# Side-chain swaps in a minibinder designed against a HicA toxin

Target, a bacterial HicA family toxin from a type II toxin-antitoxin system: MPKAVEMWLWLEFLKAQGLVYIRTHASHDIYDRPDNSLLRNITVRPNKDDEVPMTHMKTSLQTLGLQMKDFTEWQKQRGKGNKKKKVVQPEKKATDSE

Starting binder, 89 residues: QLSREAARFIRLVTRAGYKGEPDYYNYAYDSEEAFVASVVRKVVARVRASPTFRRKFLRLRRRLRRMARRGRSAAELYDLLIRGLQRMQ

A model of the two together, with the target as the first chain:
Amino acid sequence: MPKAVEMWLWLEFLKAQGLVYIRTHASHDIYDRPDNSLLRNITVRPNKDDEVPMTHMKTSLQTLGLQMKDFTEWQKQRGKGNKKKKVVQPEKKATDSE
Amino acid sequence: QLSREAARFIRLVTRAGYKGEPDYYNYAYDSEEAFVASVVRKVVARVRASPTFRRKFLRLRRRLRRMARRGRSAAELYDLLIRGLQRMQ
């Protein structure tokens, strides 16, 4: 059931973890915490529609001290936040868990 | 001196166990040596700046040495080092 994760969504997750852009090198964007505390920098491909390799996601999560479930839980909560932004969506979002 | 011992330990474990994700970590660093140097610098700075981090690092090092004596692979020790260091913040 897990869908492929595109680079734009992955980048949104990285930013939610407090990462900031440091520089671009060899056509990849490099991310770290503001205080340079990540032991390994995290790279992001420039094409936001590319799929993120599962190996890359797992290694980056390891660097952050996280697991895949932390990403999937964040993604689930992100969907709820988008709804609360009152985007015009007249449909069948029966997810009104009140 | 403790900073030098920490640097030597980090360098040893990282070089012995880091097989690399050459595809994407190479894009962040010019070489494996640059990556290792970066890790060492970050850890040494925190050991110097934080007595709490220093104590946790010494415990982590002791644990890793014990695991090495019990036959854990270089790759396992590297992985545990990285995870341990990230948790100490």

The site spans the target's strand residues R23, H25, H28, I30, D32 and T43, a loop carrying L38, L39, R40 and N41, and a helix running through H56, T59, Q62 and T63 toward G65 and L66. The binder meets it with helices 2, 3 and 5 and the loop after helix 2.

All structures and effects on binding here are computed, and none has been tested experimentally. Each step is compared with the reference, the best design up to that point.

## Step 1: Y24S

Swapping Y to S at position 24 leaves predicted binding about the same. In helix 2, the tyrosine lies against the target's H56 and T59 and hydrogen-bonds to T59, whereas serine makes no steady contact. Those interactions seem dispensable here. The starting design remains the reference.

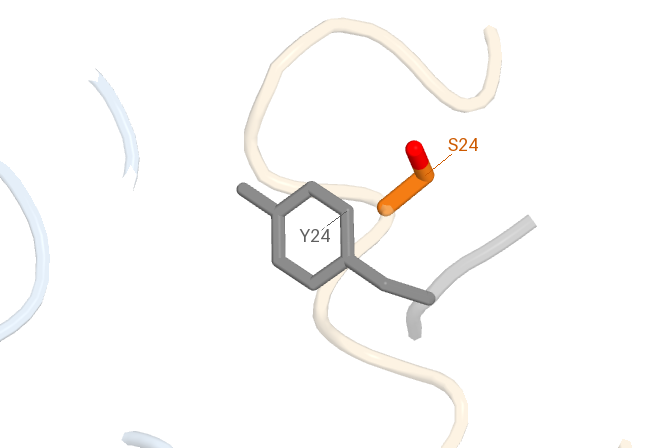
Y24S with the old binder laid onto the new pose, old side chain gray and new orange, and no target residue (blue in the close-ups) near enough to draw. Each close-up shows one of several predicted models, with close polar atoms joined by dashes; some don't hold up in repeat predictions, and the text doesn't count them.

## Step 2: Y27E and L81M

Y to E at position 27, together with L to M at position 81, ranks better. Y27 rests on the target's A26 and H28; glutamate hydrogen-bonds to target H28 and T43 and forms a salt bridge with target R45. Position 81, in helix 5, has no steady contact either way. An acid suits this polar, basic patch and is the likelier cause, though neither swap is tested alone. Both enter the reference.

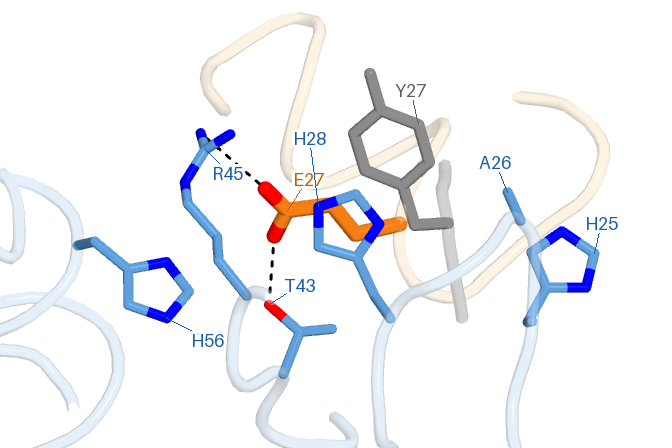
Y27E with target H25, A26, H28, T43, R45 and H56.

## Step 3: D23W, N26Y and A28H

Three swaps in helix 2, D to W at position 23, N to Y at 26 and A to H at 28, are computed to be unfavorable. The complex can no longer be modelled reliably. The binder gives up the D23 salt bridge to target R45 and takes on bulk at all three positions, and either could contribute. The swaps are dropped.

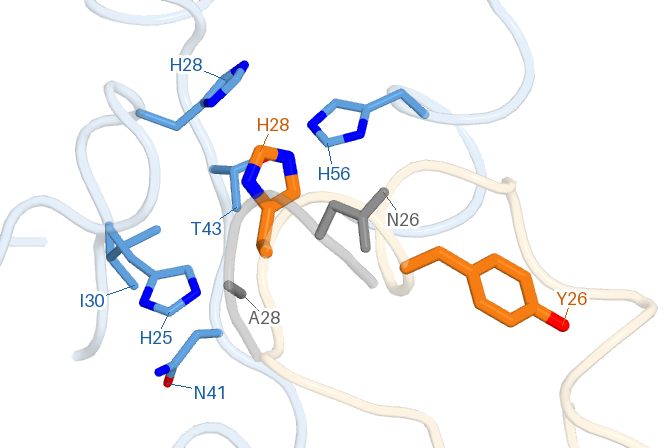
A28H and N26Y laid onto the earlier pose, near target H25, H28, I30, N41 and T43.

## Step 4: N26D

With N to D at position 26, the ranking hardly moves. Asparagine only grazes the target's H25 and A26, and aspartate only grazes H25, so the new charge has little to engage. The reference stands.

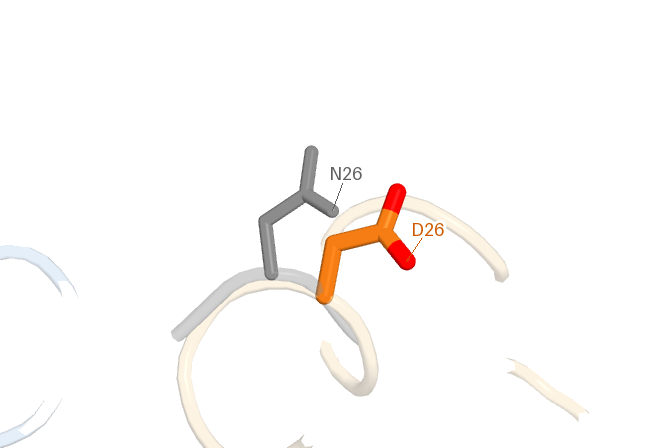
N26D with the old binder laid onto the new pose and no target residue close enough to draw.

## Step 5: L85I

L to I at position 85 is computed to be neutral. Both side chains lean from helix 5 onto the target's L39, and this hydrophobic contact appears indifferent to where the chain branches. Leucine stays.

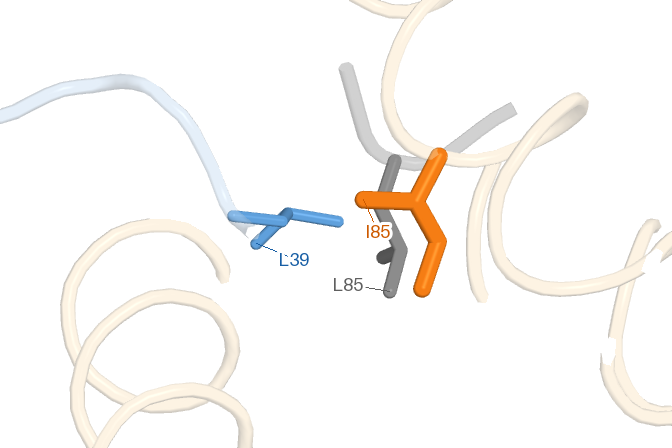
L85I beside target L39.

## Step 6: K42R and R83H

Predicted binding is weaker with K to R at position 42 and R to H at position 83. In the reference, K42 of helix 3 pairs with target D32, hydrogen-bonds to the L38 backbone and lies along L39. Binder R83, in helix 5, only brushes target Q62, L66 and Q67. The variant has no dependable placement, so neither swap can be singled out, and both are discarded.

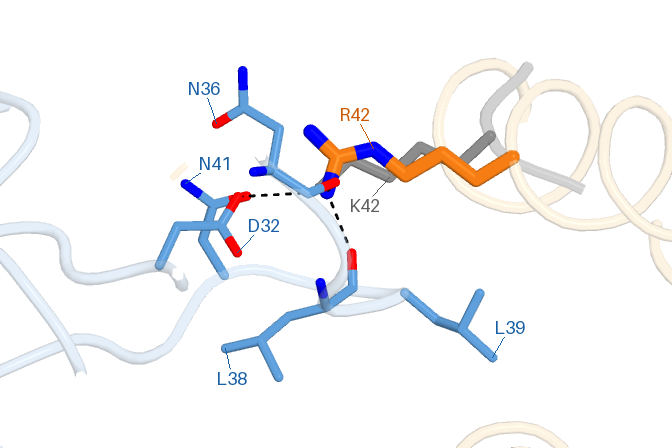
K42R with target D32, N36, L38, L39 and N41.

## Step 7: R83Y

R to Y at position 83 is far superior by the score. Where arginine made glancing contact, the ring settles against the target's Q62, G65 and L66, and binder R87 gains a hydrogen bond to the G65 backbone. Glycine leaves backbone exposed, which plausibly suits tyrosine's flat, polar-tipped ring. The gain comes despite losing the salt bridge from binder K42 to target D32. This is the new reference.

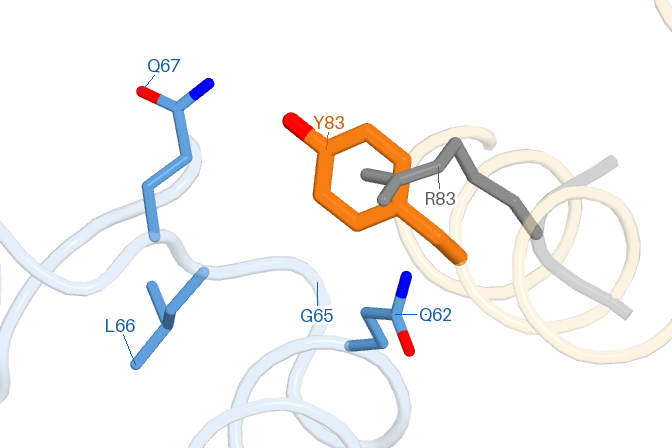
R83Y with target Q62, G65, L66 and Q67.

## Step 8: Y24P, Y78K and I82P

Combining Y to P at position 24, Y to K at 78 and I to P at 82 ranks far worse. No trustworthy pose emerges. In helix 5, Y78 had covered target R40, and I82 had nestled among target L39, R40 and T63. Lysine could repel that arginine, and prolines could disrupt helices 2 and 5, but these effects cannot be separated. None is kept.

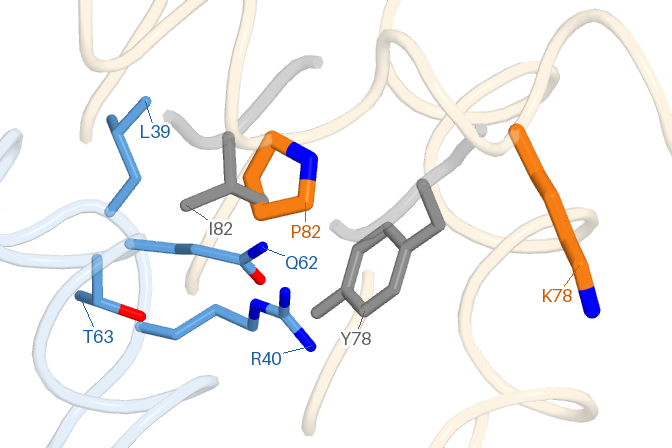
I82P and Y78K with target L39, R40, Q62 and T63.

## Step 9: Y83F

Changing Y to F at position 83 is expected to hurt greatly. Yet phenylalanine still lies against the target's Q62, G65 and L66, and even reaches Q67. The missing hydroxyl is the only chemical difference, but it had no evident hydrogen bond to the target, so the contacts do not explain the drop. Tyrosine is retained.

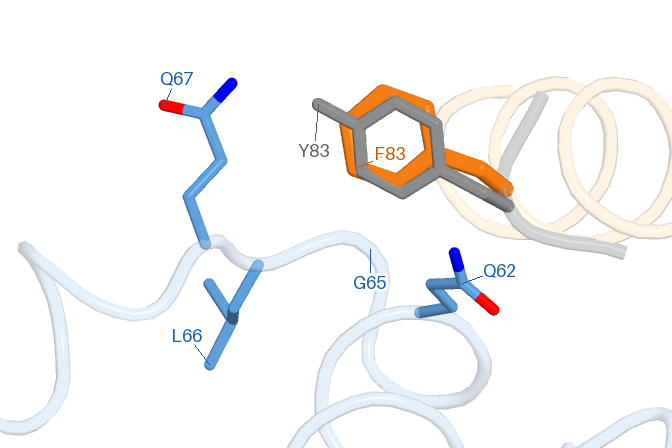
Y83F with target Q62, G65, L66 and Q67.

## Step 10: D79H and I82D

D to H at position 79 with I to D at position 82 is computed to be strongly unfavorable. Binder D79 had a salt bridge to target R40, and I82 sat against target L39, R40 and T63; now the docking is uncertain. Putting a carboxylate beside that leucine may be costly, though the histidine could share the blame. The pair is set aside.

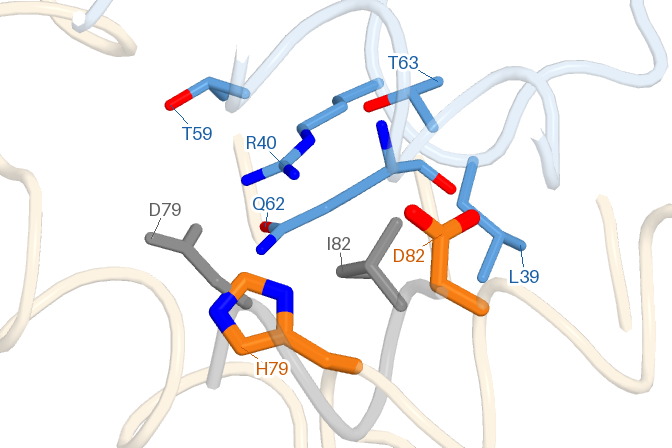
I82D and D79H with target L39, R40, T59, Q62 and T63.

## Step 11: E27K, Y78G and L80A

Predicted binding is much weaker with E to K at position 27, Y to G at 78 and L to A at 80. E27 by now only skims target H25, and lysine actually adds contact with target H28 and T43. Glycine, however, leaves target R40 nearly untouched from position 78 and may loosen helix 5. Position 80 makes no steady contact. The lost ring is a reasonable suspect, though it is not isolated, and the reference holds.

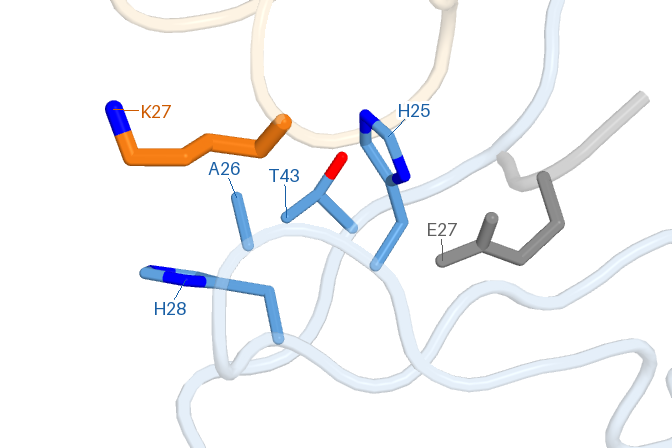
E27K, with the old binder laid onto the new pose, near target H25, A26, H28 and T43.

## Step 12: D79N

D to N at position 79 is expected to help. The salt bridge with target R40 becomes a neutral hydrogen bond, contact with target Q62 lapses, and binder Y83 extends to target Q67. An amide may be cheaper to shield from water than a carboxylate while still engaging the arginine. N79 joins the reference.

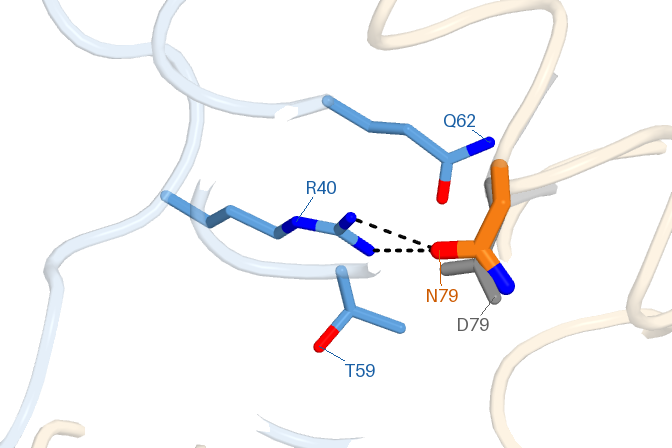
D79N with target R40, T59 and Q62.

## Step 13: A28H

On its own, A to H at position 28 ranks about level. Alanine touches target I30 and N41 and bonds to target R23 through its backbone. Histidine hydrogen-bonds to R23 and N41 but leaves I30, apparently an even trade. This suggests it was not the sole problem in step 3, although the background differs. Alanine stays.

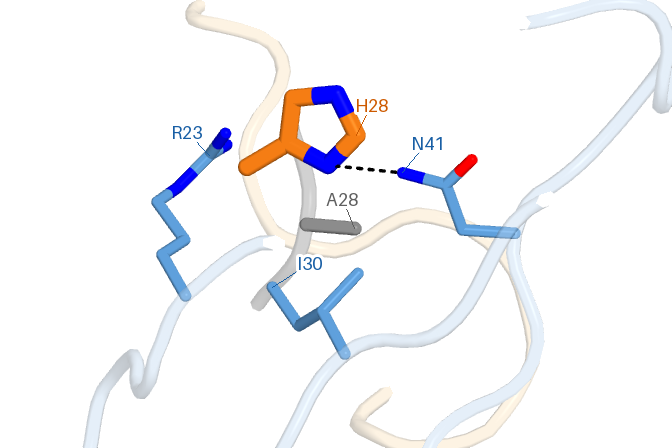
A28H with target R23, I30 and N41.

## Step 14: F35A

Little changes in predicted binding with F to A at position 35. Helix 3 loses its ring against target R40, while binder D30 regains a hydrogen bond to target H25. This particular contact with the arginine seems expendable, but the swap is not adopted.

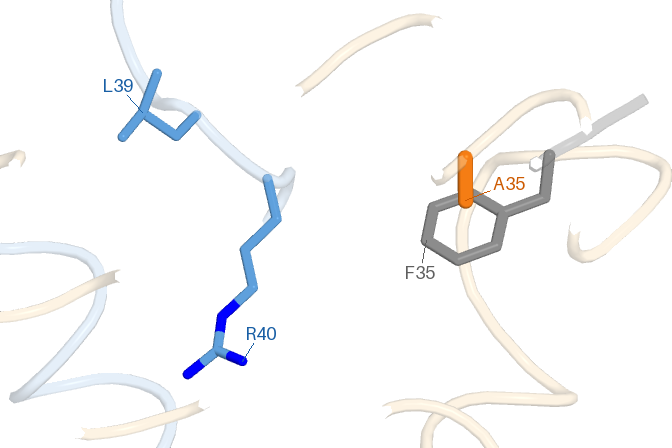
F35A with target L39 and R40.

## Step 15: Y78R

Y to R at position 78 is far inferior by the score. Tyrosine both lies against target R40 and hydrogen-bonds to it, whereas arginine brings a positive charge up close. Repulsion and loss of the ring probably combine, which would fit the earlier results for variants with lysine or glycine here. The reference is unchanged.

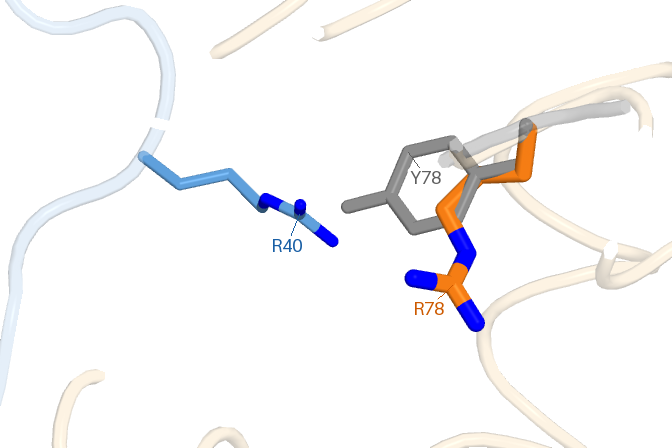
Y78R beside target R40.

## Step 16: Y24H, Y25W and Y83N

The set of Y to H at position 24, Y to W at 25 and Y to N at 83 ranks much worse. The binder shifts on the target. Position 24 trades hydrogen bonds to target T43 and S60 for glancing contacts, and position 25 lets go of target R40. Binder N83 bonds to that arginine but abandons target G65, L66 and Q67. With so much altered, no single cause stands out, and nothing carries forward.

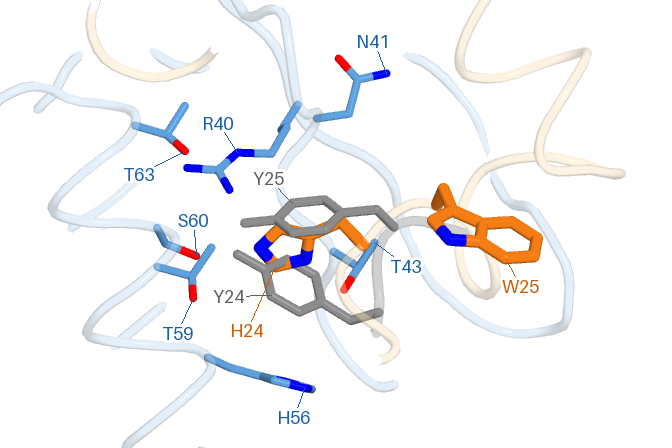
Y24H and Y25W with target R40, N41, T43, H56, T59, S60 and T63.

## Step 17: Y83N

Alone, Y to N at position 83 makes predicted binding much weaker. The pose again shifts, with asparagine bonding to target R40 and keeping only Q62 of tyrosine's former partners. Binder Y78 no longer lies against R40. This swap could suffice to explain step 16, and together with the phenylalanine result it suggests that neither a polar group nor a ring alone replaces tyrosine. Y83 remains.

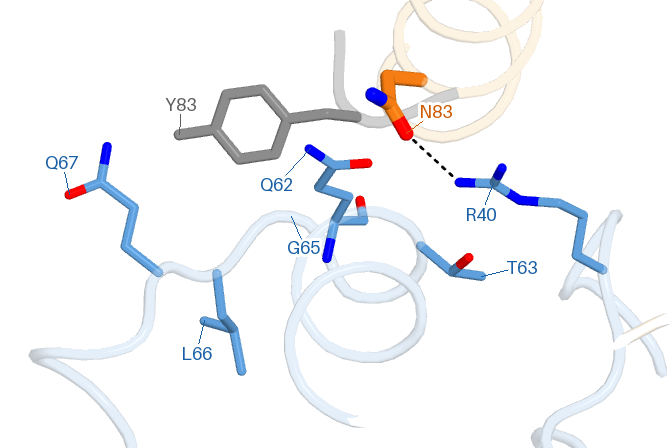
Y83N with target R40, Q62, T63, G65, L66 and Q67.

## Step 18: E21K, R46L and Q86T

E to K at position 21, R to L at 46 and Q to T at 86 are together computed to make little difference. The binder loses a faint touch on target T59 from loop position 21 and a hydrogen bond to the target S37 backbone from helix 3. In helix 5, T86 keeps glutamine's bond to the target T63 backbone but exchanges L38 and L39 for L64 and G65. These positions seem adaptable, or the effects cancel. The reference stays.

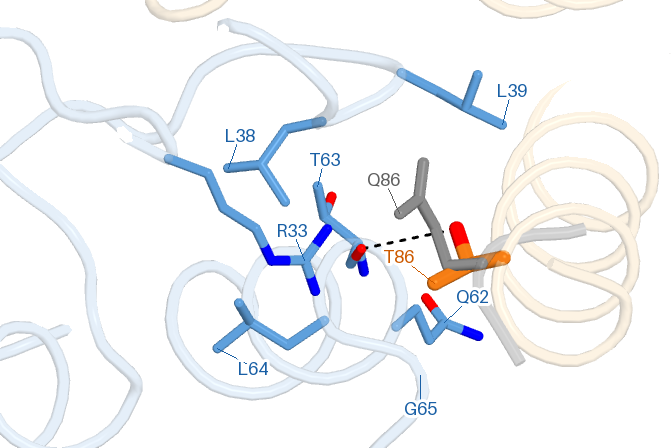
Q86T with target R33, L38, L39, Q62, T63, L64 and G65.

## Step 19: D30E, A45E and Y78F

D to E at position 30, A to E at 45 and Y to F at 78 are computed to be favorable as a group. Phenylalanine still covers target R40 without tyrosine's hydrogen bond, suggesting that the ring is what counts. Binder E30, in the loop, just reaches target H25, and E45 in helix 3 has no steady partner. Binder K42 recovers its salt bridge to target D32. No one swap can take the credit, and all three are kept.

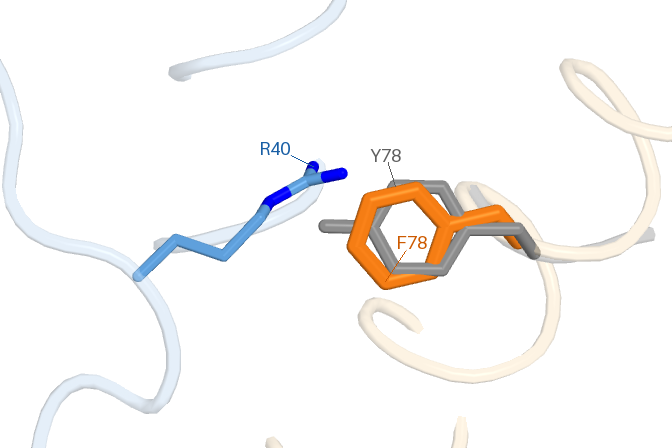
Y78F beside target R40.

## The resulting design

The best design overall comes from step 19 and carries Y27E, D30E, A45E, Y78F, D79N, L81M and R83Y. It ranks far better than the start, and its interface is modelled with confidence.

Final sequence: QLSREAARFIRLVTRAGYKGEPDYYNEAYESEEAFVASVVRKVVERVRASPTFRRKFLRLRRRLRRMARRGRSAAELFNLMIYGLQRMQ

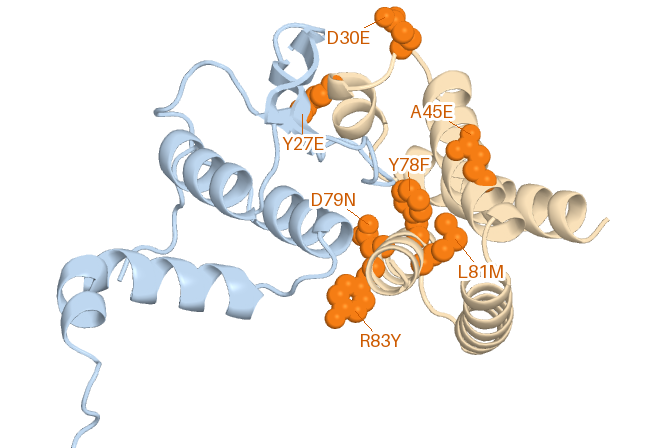
The whole final complex, with the target pale blue, the binder pale orange and side chains that differ from the start as orange spheres.

## What this target wants from a binder

The predictions favor an interface built on helix 5. The clearest preference is tyrosine at binder position 83, against target Q62, G65 and L66. Target R40 is best met by an aromatic ring at binder position 78 and by asparagine rather than aspartate at 79. Target L39 gathers hydrophobic side chains: binder I82, whose replacements were tried only in combination, and leucine or isoleucine at 85.

On the target's strands, the models lean toward glutamate at binder position 27, near target H28 and T43, although it was never tested alone. Binder K42 lines the target's loop, but its salt bridge to D32 comes and goes without tracking the ranking. Binder positions 24, 26, 28 and 35 each tolerate the single swap tried.

The predictions argue against a positive charge at binder position 78 and against phenylalanine or asparagine at 83. On weaker evidence from combined swaps, they also discourage prolines in the contact helices, an acid at 82 and glycine at 78.